The target is a phage tail terminator-like protein from Pseudomonas.

Target sequence: MSQALIKRAFEAALEVYANDKALPVAYPGQAFERPSGMYLSCHAIPALTDSLTLEGDHRLYSGTFQINVIFPAGDGTGDGDEIAQELADHFPLNARFGAVGVQVMTPMSIVAPIITDGLISIPASFSYRLDTN

Starting nanobody (VHH), numbered sequentially along the chain: QVQLVESGGGLVQAGGSLRLSCAASGSTSKVYYMGWYRQAPGKQRELVAAISSSGNTDYADSVKGRFTISRDNAKNTVYLQMNSLKPGDTAVYYCNLDEYGYGGSDNYWGQGTQVTVSS

Predicted starting complex, target first:
């Protein structure tokens, strides 16, 4: 199904960045041993599937891909802020990923950090779209 | 330049087996998916099976338990073992390589190989 292919595409694209930075990634539904240092997590958050034609032979898949930059509190947020900005550069507006060609529809938004249990999490997300016929 | 060379299609009776191969040359990415899509006349191209550079596999529900994808890293080749073939598996099978990099991915397709399953 197209949502599974969308997830696959964005998770594979994130893997390129994570490998270059030697950062562990917690992918949804996979076993993950939390490291002592910085790591990433990600989620694809689908919106309603729609159609632009009366015949229903077109499908519009849209949603949000969110990446969290997670690291220990205590040394400020500078390294985390830098990683979040690099992620924004890795998923630029209008980029297409995967065999399905899912497209980034908004610049990545980086929002205020969340601090819980001695960890800082910086959420970063963008909207995506895939039209199929 | 990436090139994909497919082989192994043909005509087979229902219940039979075929093995498809796809060899990639010129690929430079460390993050990729490689595998097979198929298209029957009048239908949309659909995923059959794929294997990632890290060994993760995906299968369409319609082939799960009957088809197996595998990879020979030394030869940059993926194989699709198709068992218990049904007339509904009749299609052109396309090898696909989907390579990931910064700011996007590059997607490559083979020429297609016909698989025909007779009842």
């Amino acid at each position: 199904m197209s949502q599974a292919l969308i997830k696959r595409a964005f998770e594979a694209a994130l893997e390129v960045y994570a490998n270059d930075k030697a950062l562990p990634v917690a992918y949804p539904g996979q076993a993950f041993e939390r490291p002592s240092g910085m790591y990433l997590s990600c989620h694809a958050i689908p919106a309603l599937t729609d159609s632009l034609t009366l015949e229903g032979d077109h499908r519009l898949y849209s949603g949000t891909f969110q990446i969290n930059v997670i690291f220990p509190a205590g040394d400020g947020t500078g390294d985390g802020d830098e990683i979040a900005q690099e992620l924004a550069d890795h998923f630029p507006l209008n980029a297409r990923f995967g065999a399905v060609g899912v497209q980034v529809m908004t610049p990545m938004s980086i929002v205020a950090p969340i601090i819980t249990d001695g960890l800082i999490s910086i959420p970063a997300s963008f909207s995506y779209r895939l039209d199929t016929n | 330049q990436v090139q994909l060379v497919e082989s192994g299609g043909g005509l087979v009776q229902a219940g039979g087996s075929l093995r498809l191969s796809c060899a990639a040359s010129g690929s430079t990415s460390k993050v990729y998916y490689m595998g097979w899509y198929r298209q029957a006349p009048g239908k949309q191209r659909e995923l059959v099976a794929a294997i990632s550079s890290s060994g993760n596999t995906d299968y369409a529900d319609s082939v799960k338990g009957r088809f197996t994808i595998s990879r020979d890293n030394a030869k940059n080749t993926v194989y699709l073992q198709m068992n218990s073939l049904k007339p509904g598996d009749t299609a052109v099978y396309y090898c696909n390589l989907d390579e990931y990099g910064y700011g996007g991915s590059d997607n490559y397709w083979g020429q297609g190989t016909q698989v025909t399953v007779s009842s």

All structures here are computed, and every effect on binding is a prediction drawn from them, not a measurement.

## Trial 1: Tyr100 to leucine

According to the structural model, leucine in place of the binder's Tyr100 greatly decreases binding relative to the starting design, which serves as the baseline. This CDR3 tyrosine lies against the target's helical Ala9, Ala12 and Ala13 and also reaches its Phe97 and Gly98. With leucine, no reliable binding arrangement emerges. Such small target residues probably leave a shallow surface that a flat ring covers better than a shorter, branched side chain. Tyr100 stays.

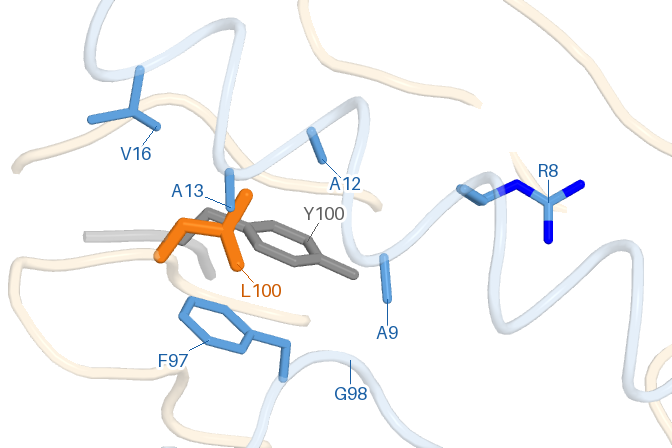
Leucine (orange) in place of the binder's Tyr100 (gray), with target residues in blue, including Ala9, Ala12, Ala13 and Phe97. In every panel, a dashed line is a polar contact in that particular model; only those that persist from model to model count as bonds in the text.

## Trial 2: Asn96 to glycine

Carrying glycine in place of the binder's Asn96, the modelled complex appears far less stable than the baseline. This asparagine, at the start of CDR3, only grazes target Ala99, yet the variant cannot be placed on the target with confidence. The contacts do not explain so large a loss, though glycine may loosen the base of the loop. The change is dropped.

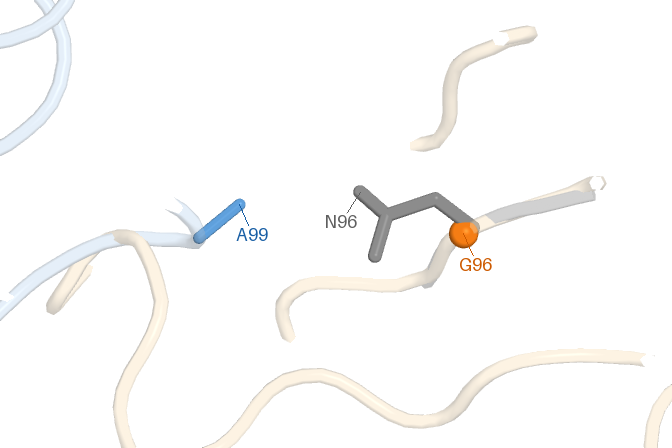
Glycine in place of binder Asn96, overlaid on the earlier design's pose near target Ala99.

## Trial 3: Gly103 to leucine

The predicted affinity of the variant with leucine in place of Gly103 comes out far behind the baseline. This CDR3 glycine forms a main-chain hydrogen bond with the backbone of target His90, whereas the variant has no dependable fit. Glycine can adopt backbone angles that are costly for other residues, and the close approach to the target may rely on that freedom. Gly103 is retained.

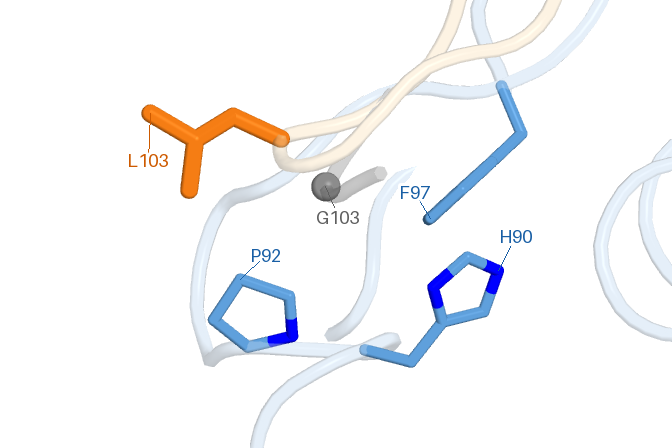
Leucine in place of binder Gly103, beside target His90, Pro92 and Phe97.

## Trial 4: Tyr33 to glutamate

The variant with glutamate in place of Tyr33 is predicted to bind the target much worse. In the baseline, this CDR1 ring rests against target Arg8 and Ala12; after the change, the binder's position is uncertain. Glutamate might seem a natural partner for arginine, but Arg8 already has a salt bridge to binder Asp58. The added charge probably cannot make up for the lost aromatic surface, and the baseline stands.

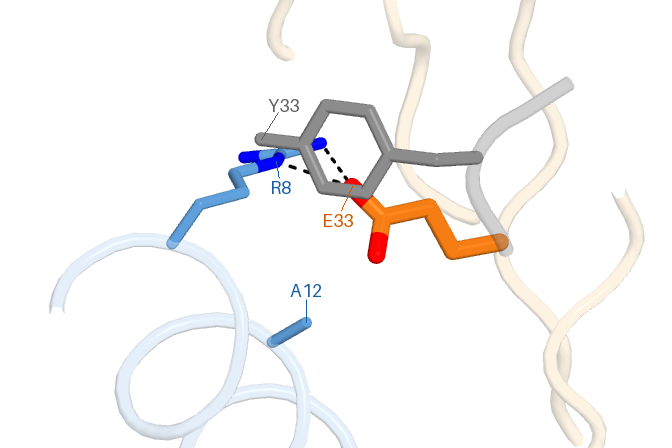
Glutamate in place of binder Tyr33, next to target Arg8 and Ala12.

## Trial 5: Ser105 to histidine

With histidine in place of Ser105, the binder is expected to bind the target far less avidly. This CDR3 serine pairs backbone to backbone with target Arg96 and also hydrogen-bonds to the main chain of target Gly98. The histidine variant yields no trustworthy complex. A small polar side chain seems suited to a spot where the chains run so close, and an imidazole ring may crowd them apart. Serine is kept.

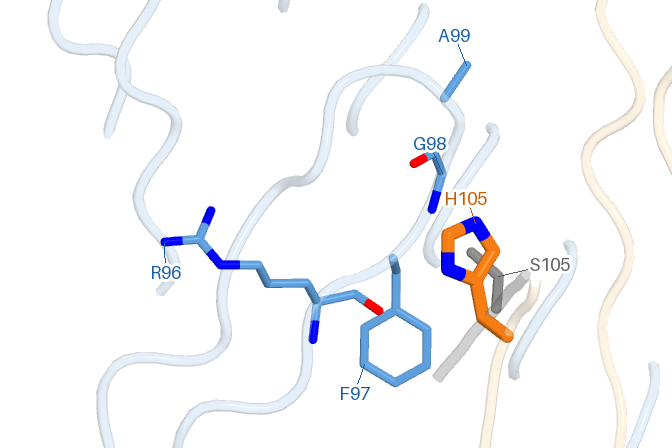
Histidine in place of binder Ser105, along target Arg96, Phe97, Gly98 and Ala99.

## Trial 6: Gly104 to leucine

Were the binder to take on leucine in place of Gly104, the predicted result would be a large loss of binding. This CDR3 glycine only brushes target Arg96 and Phe97, and with leucine the model settles on no clear placement. There is little direct contact to lose, so the cause may be a lack of room or an altered loop shape. The change is set aside.

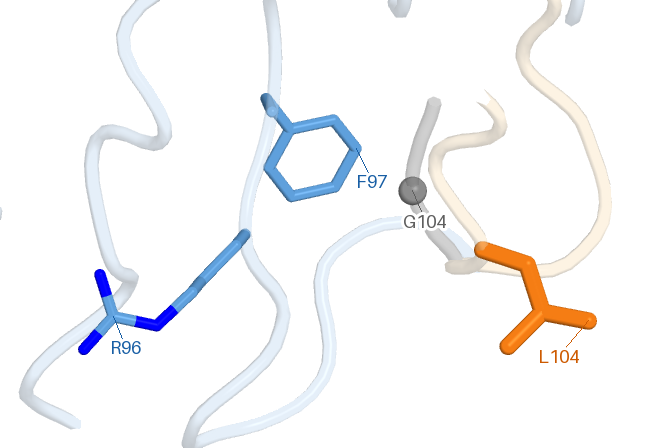
Leucine in place of binder Gly104, near target Arg96 and Phe97.

## Trial 7: Tyr102 to serine

According to the structural model, serine in place of the binder's Tyr102 increases binding to the target. The CDR3 tyrosine lies against target Val16, Tyr17 and His90 and hydrogen-bonds to target Asp20. Serine gives up those interactions for a hydrogen bond to His90.

A short hydroxyl side chain suits histidine, which can donate or accept a hydrogen bond, and it may let the loop sit more comfortably than the bulky ring does. Broader contact is therefore not always better contact. Ser102 enters the baseline.

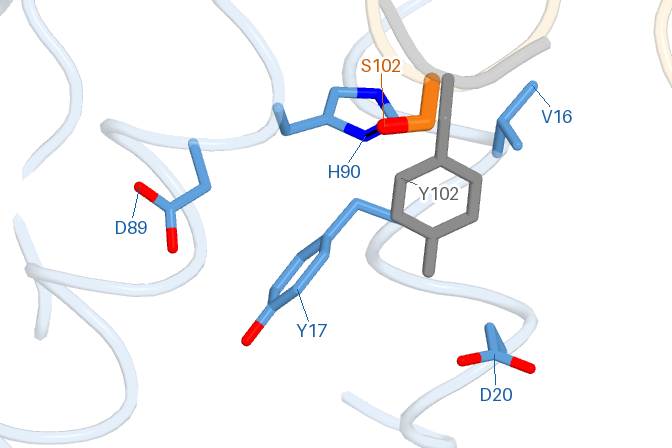
Serine in place of binder Tyr102, among target Val16, Tyr17, Asp20 and His90.

## Trial 8: Asn107 to methionine

Carrying methionine in place of the binder's Asn107, the computed complex appears much less stable than the new baseline. This CDR3 asparagine hydrogen-bonds to the backbone of target Gly98 and Ala99, while the variant has no well-defined position on the target. Methionine is longer and lacks the amide, so it is probably a poor partner for the polar main chain of this target loop. Asn107 stays.

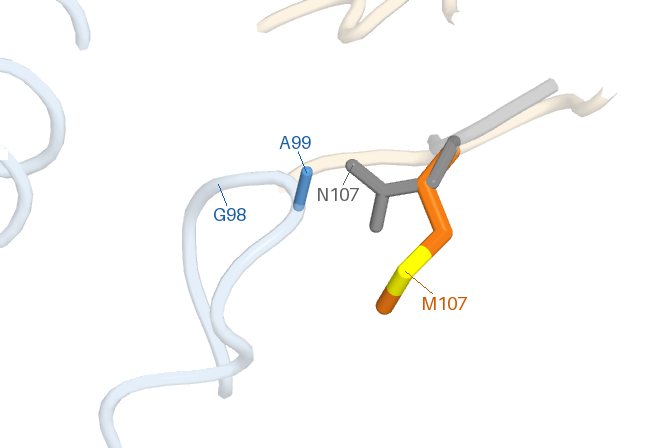
Methionine in place of binder Asn107, beside target Gly98 and Ala99.

## Trial 9: Gly103 to glutamate

Set against the baseline, the predicted affinity with glutamate in place of the binder's Gly103 comes out behind. Glutamate preserves the backbone hydrogen bond with target His90 and adds contact with target Pro92, but the neighbouring binder Ser102 loses its own hydrogen bond to His90. Together with the leucine result, this suggests that a side chain here disturbs the loop by more than any new contact repays. Glycine remains.

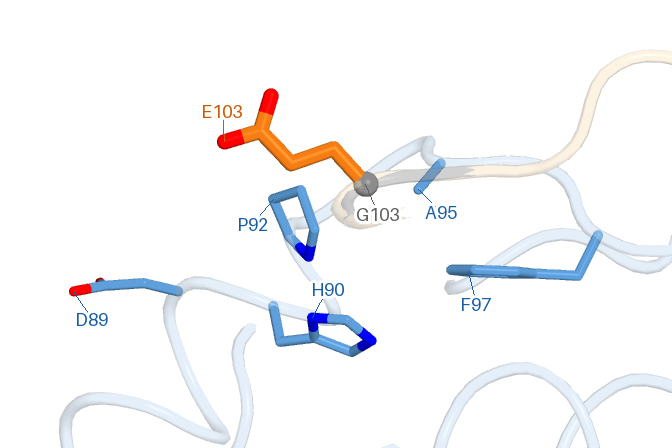
Glutamate in place of binder Gly103, with target Asp89, His90 and Pro92.

## Trial 10: Tyr100 to valine

The variant with valine in place of Tyr100 binds the target far worse in the model. Valine touches target Ala13 and Val16, giving up the tyrosine's reach to Ala9, Ala12, Phe97 and Gly98.

The effects spread. Binder Val31 loses contact with target Ala12, and binder Asp98 loses its hydrogen bond to the backbone of target Ala99. New contacts from binder Tyr33 to target Ala12 and from binder Ser105 to target Phe97 do not compensate. Like leucine, valine seems to lack the shape to span the target's helix and strand, and it is not carried forward.

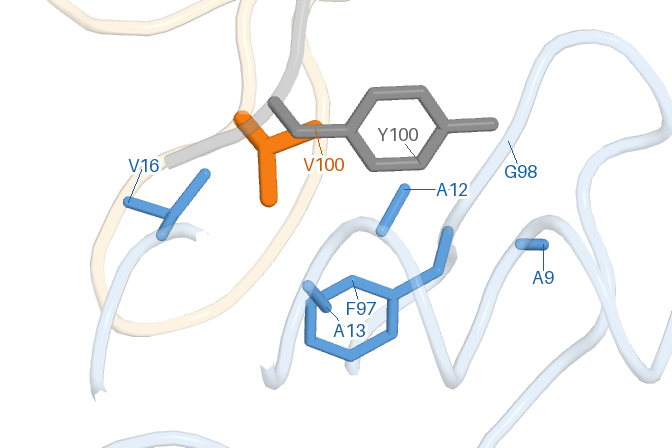
Valine in place of binder Tyr100, with target Ala9, Ala12, Ala13, Val16 and Phe97.

## Trial 11: Tyr33 to alanine

With alanine in place of Tyr33, the binder is predicted to hold the target much less avidly. In the current baseline the tyrosine leans on target Arg8, and without it the model finds no convincing arrangement. Alanine removes the ring without adding a charge, so the loss of aromatic packing is the likeliest explanation for both this result and the glutamate one. The baseline is unchanged.

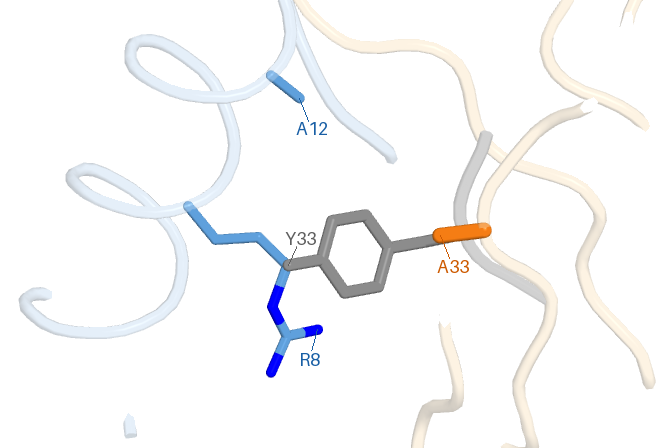
Alanine in place of binder Tyr33, overlaid on the earlier design's pose beside target Arg8 and Ala12.

## Trial 12: Gly101 to phenylalanine

Were the binder to take on phenylalanine in place of Gly101, the expected result would be an improvement in binding. Like the glycine before it, the CDR3 phenylalanine only skims target Val16, His90 and Phe97. Elsewhere, binder Tyr33 gains contact with target Ala12. The local contacts do not account for the gain, although replacing a flexible glycine may steady the loop. Phe101 joins Ser102 in the baseline.

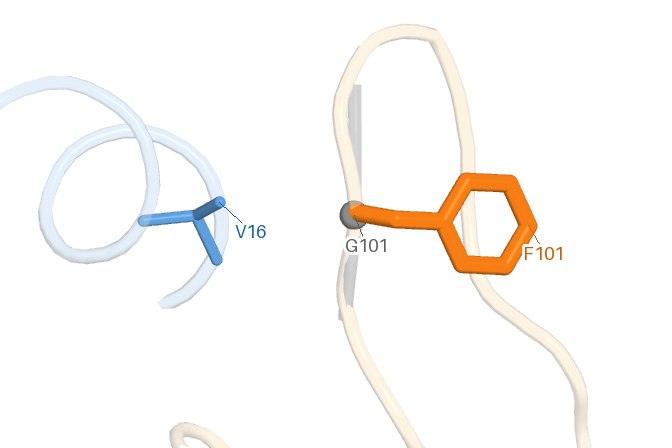
Phenylalanine in place of binder Gly101, near target Val16.

## Trial 13: Asn107 to isoleucine

According to the structural model, isoleucine in place of the binder's Asn107 decreases binding. In this baseline, asparagine hydrogen-bonds to the backbone of target Gly98 and rests against target Ala99. Isoleucine touches the same residues but makes no hydrogen bond. As with methionine, a nonpolar side chain appears to be an inadequate substitute for the amide, and asparagine is kept.

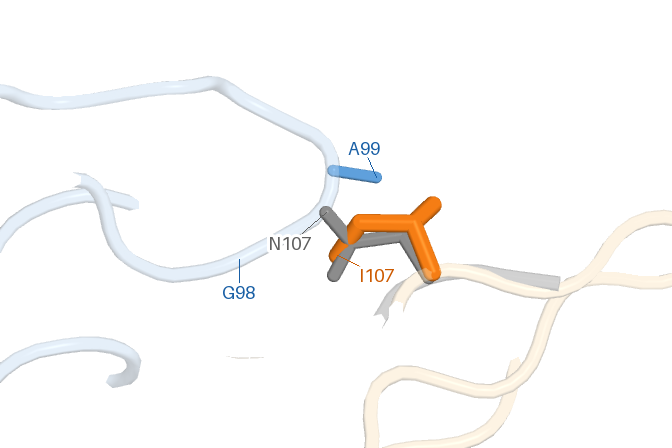
Isoleucine in place of binder Asn107, next to target Gly98 and Ala99.

## Trial 14: Tyr33 to tryptophan

Carrying tryptophan in place of the binder's Tyr33, the modelled complex appears more stable than the baseline. Tyrosine contacts target Arg8 and Ala12, whereas tryptophan lies against Arg8 alone. Binder Asn107 also gains contact with target Gly98.

The broad, electron-rich indole may offer arginine better packing and a stronger cation–π interaction. That reading also fits the losses with glutamate and alanine, which have no ring. Trp33 is carried forward with Phe101 and Ser102.

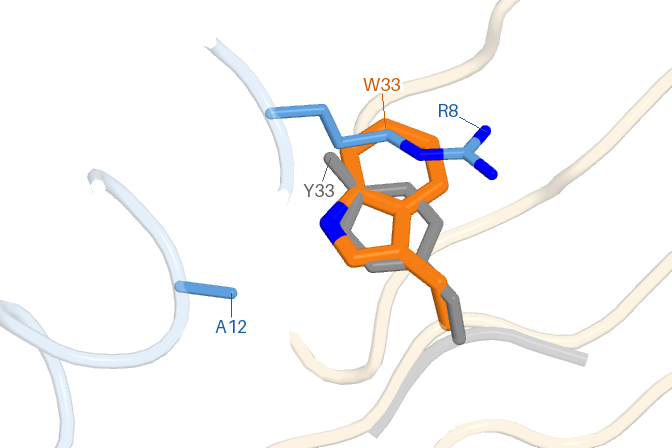
Tryptophan in place of binder Tyr33, with target Arg8 and Ala12.

## Trial 15: Gly103 to valine

The computed affinity of the variant with valine in place of Gly103 comes out far behind the baseline. Valine reaches target Pro92 but loses the glycine's backbone hydrogen bond with target His90. Binder Ser102 trades its side-chain hydrogen bond and packing against His90 for a backbone hydrogen bond, and binder Asn107 no longer rests against target Gly98. Valine branches close to the main chain and may distort a turn that also tolerates leucine and glutamate poorly. Gly103 stays.

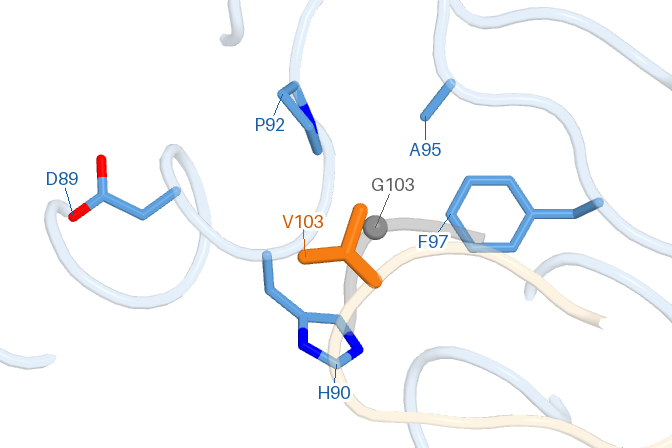
Valine in place of binder Gly103, among target His90, Pro92, Ala95 and Phe97.

## Trial 16: Tyr100 to tryptophan

The variant with tryptophan in place of Tyr100 is predicted to bind the target far worse. The baseline tyrosine still spans target Ala9, Ala12, Ala13, Phe97 and Gly98, while the variant cannot be positioned reliably. Aromatic character alone is apparently not enough. Taken with leucine and valine, the result suggests a site matched to tyrosine's size and shape, and Tyr100 is retained.

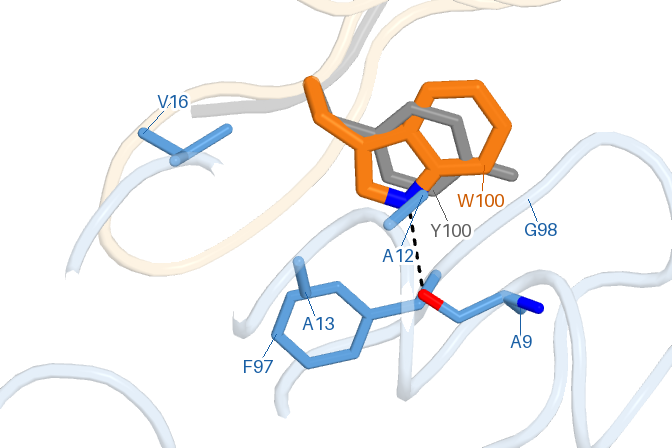
Tryptophan in place of binder Tyr100, with target Ala9, Ala12, Ala13, Phe97 and Gly98.

## The resulting design and what the target favors

The best design carries tryptophan in place of Tyr33, phenylalanine in place of Gly101 and serine in place of Tyr102. It is predicted to bind far better than the starting nanobody, and its interface is modelled with confidence.

Final sequence: QVQLVESGGGLVQAGGSLRLSCAASGSTSKVYWMGWYRQAPGKQRELVAAISSSGNTDYADSVKGRFTISRDNAKNTVYLQMNSLKPGDTAVYYCNLDEYFSGGSDNYWGQGTQVTVSS

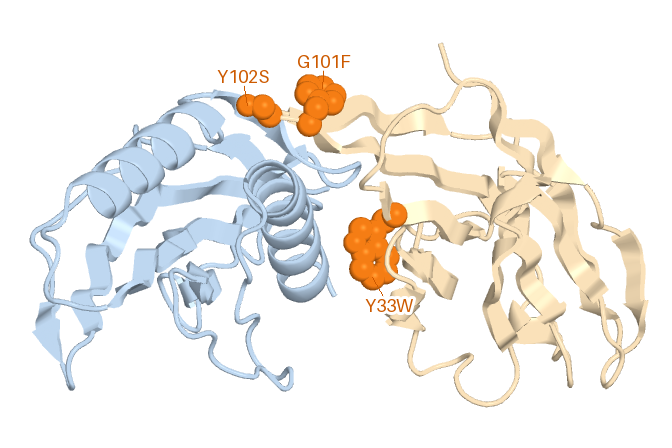
The whole final complex, with the target in pale blue, the binder in pale orange and its changed side chains, Trp33, Phe101 and Ser102, as orange spheres.

The predictions favor aromatic side chains against the target helix that carries Arg8 and Ala12. Binder position 100 prefers tyrosine, which bridges the helix's alanines and target Phe97 and Gly98. Binder position 33 does best with tryptophan against target Arg8, which also interacts with binder Tyr37 and Asp58, neither of them varied here.

Where CDR3 runs along the target from His90 to Ala99, the predictions favor small or polar binder residues: serine at 102, glycine at 103 and 104, serine at 105 and asparagine at 107. Much of this stretch is held by hydrogen bonds to the target's main chain. Binder Asn96 and Phe101 are also favored over glycine despite making little contact, so light contact does not mean a position is free to change.

The changes that the predictions advise against in the binder are removing the ring at 33, replacing Tyr100 with an aliphatic or larger side chain, adding bulk at 103 to 105, and exchanging the amide at 107 for a nonpolar group.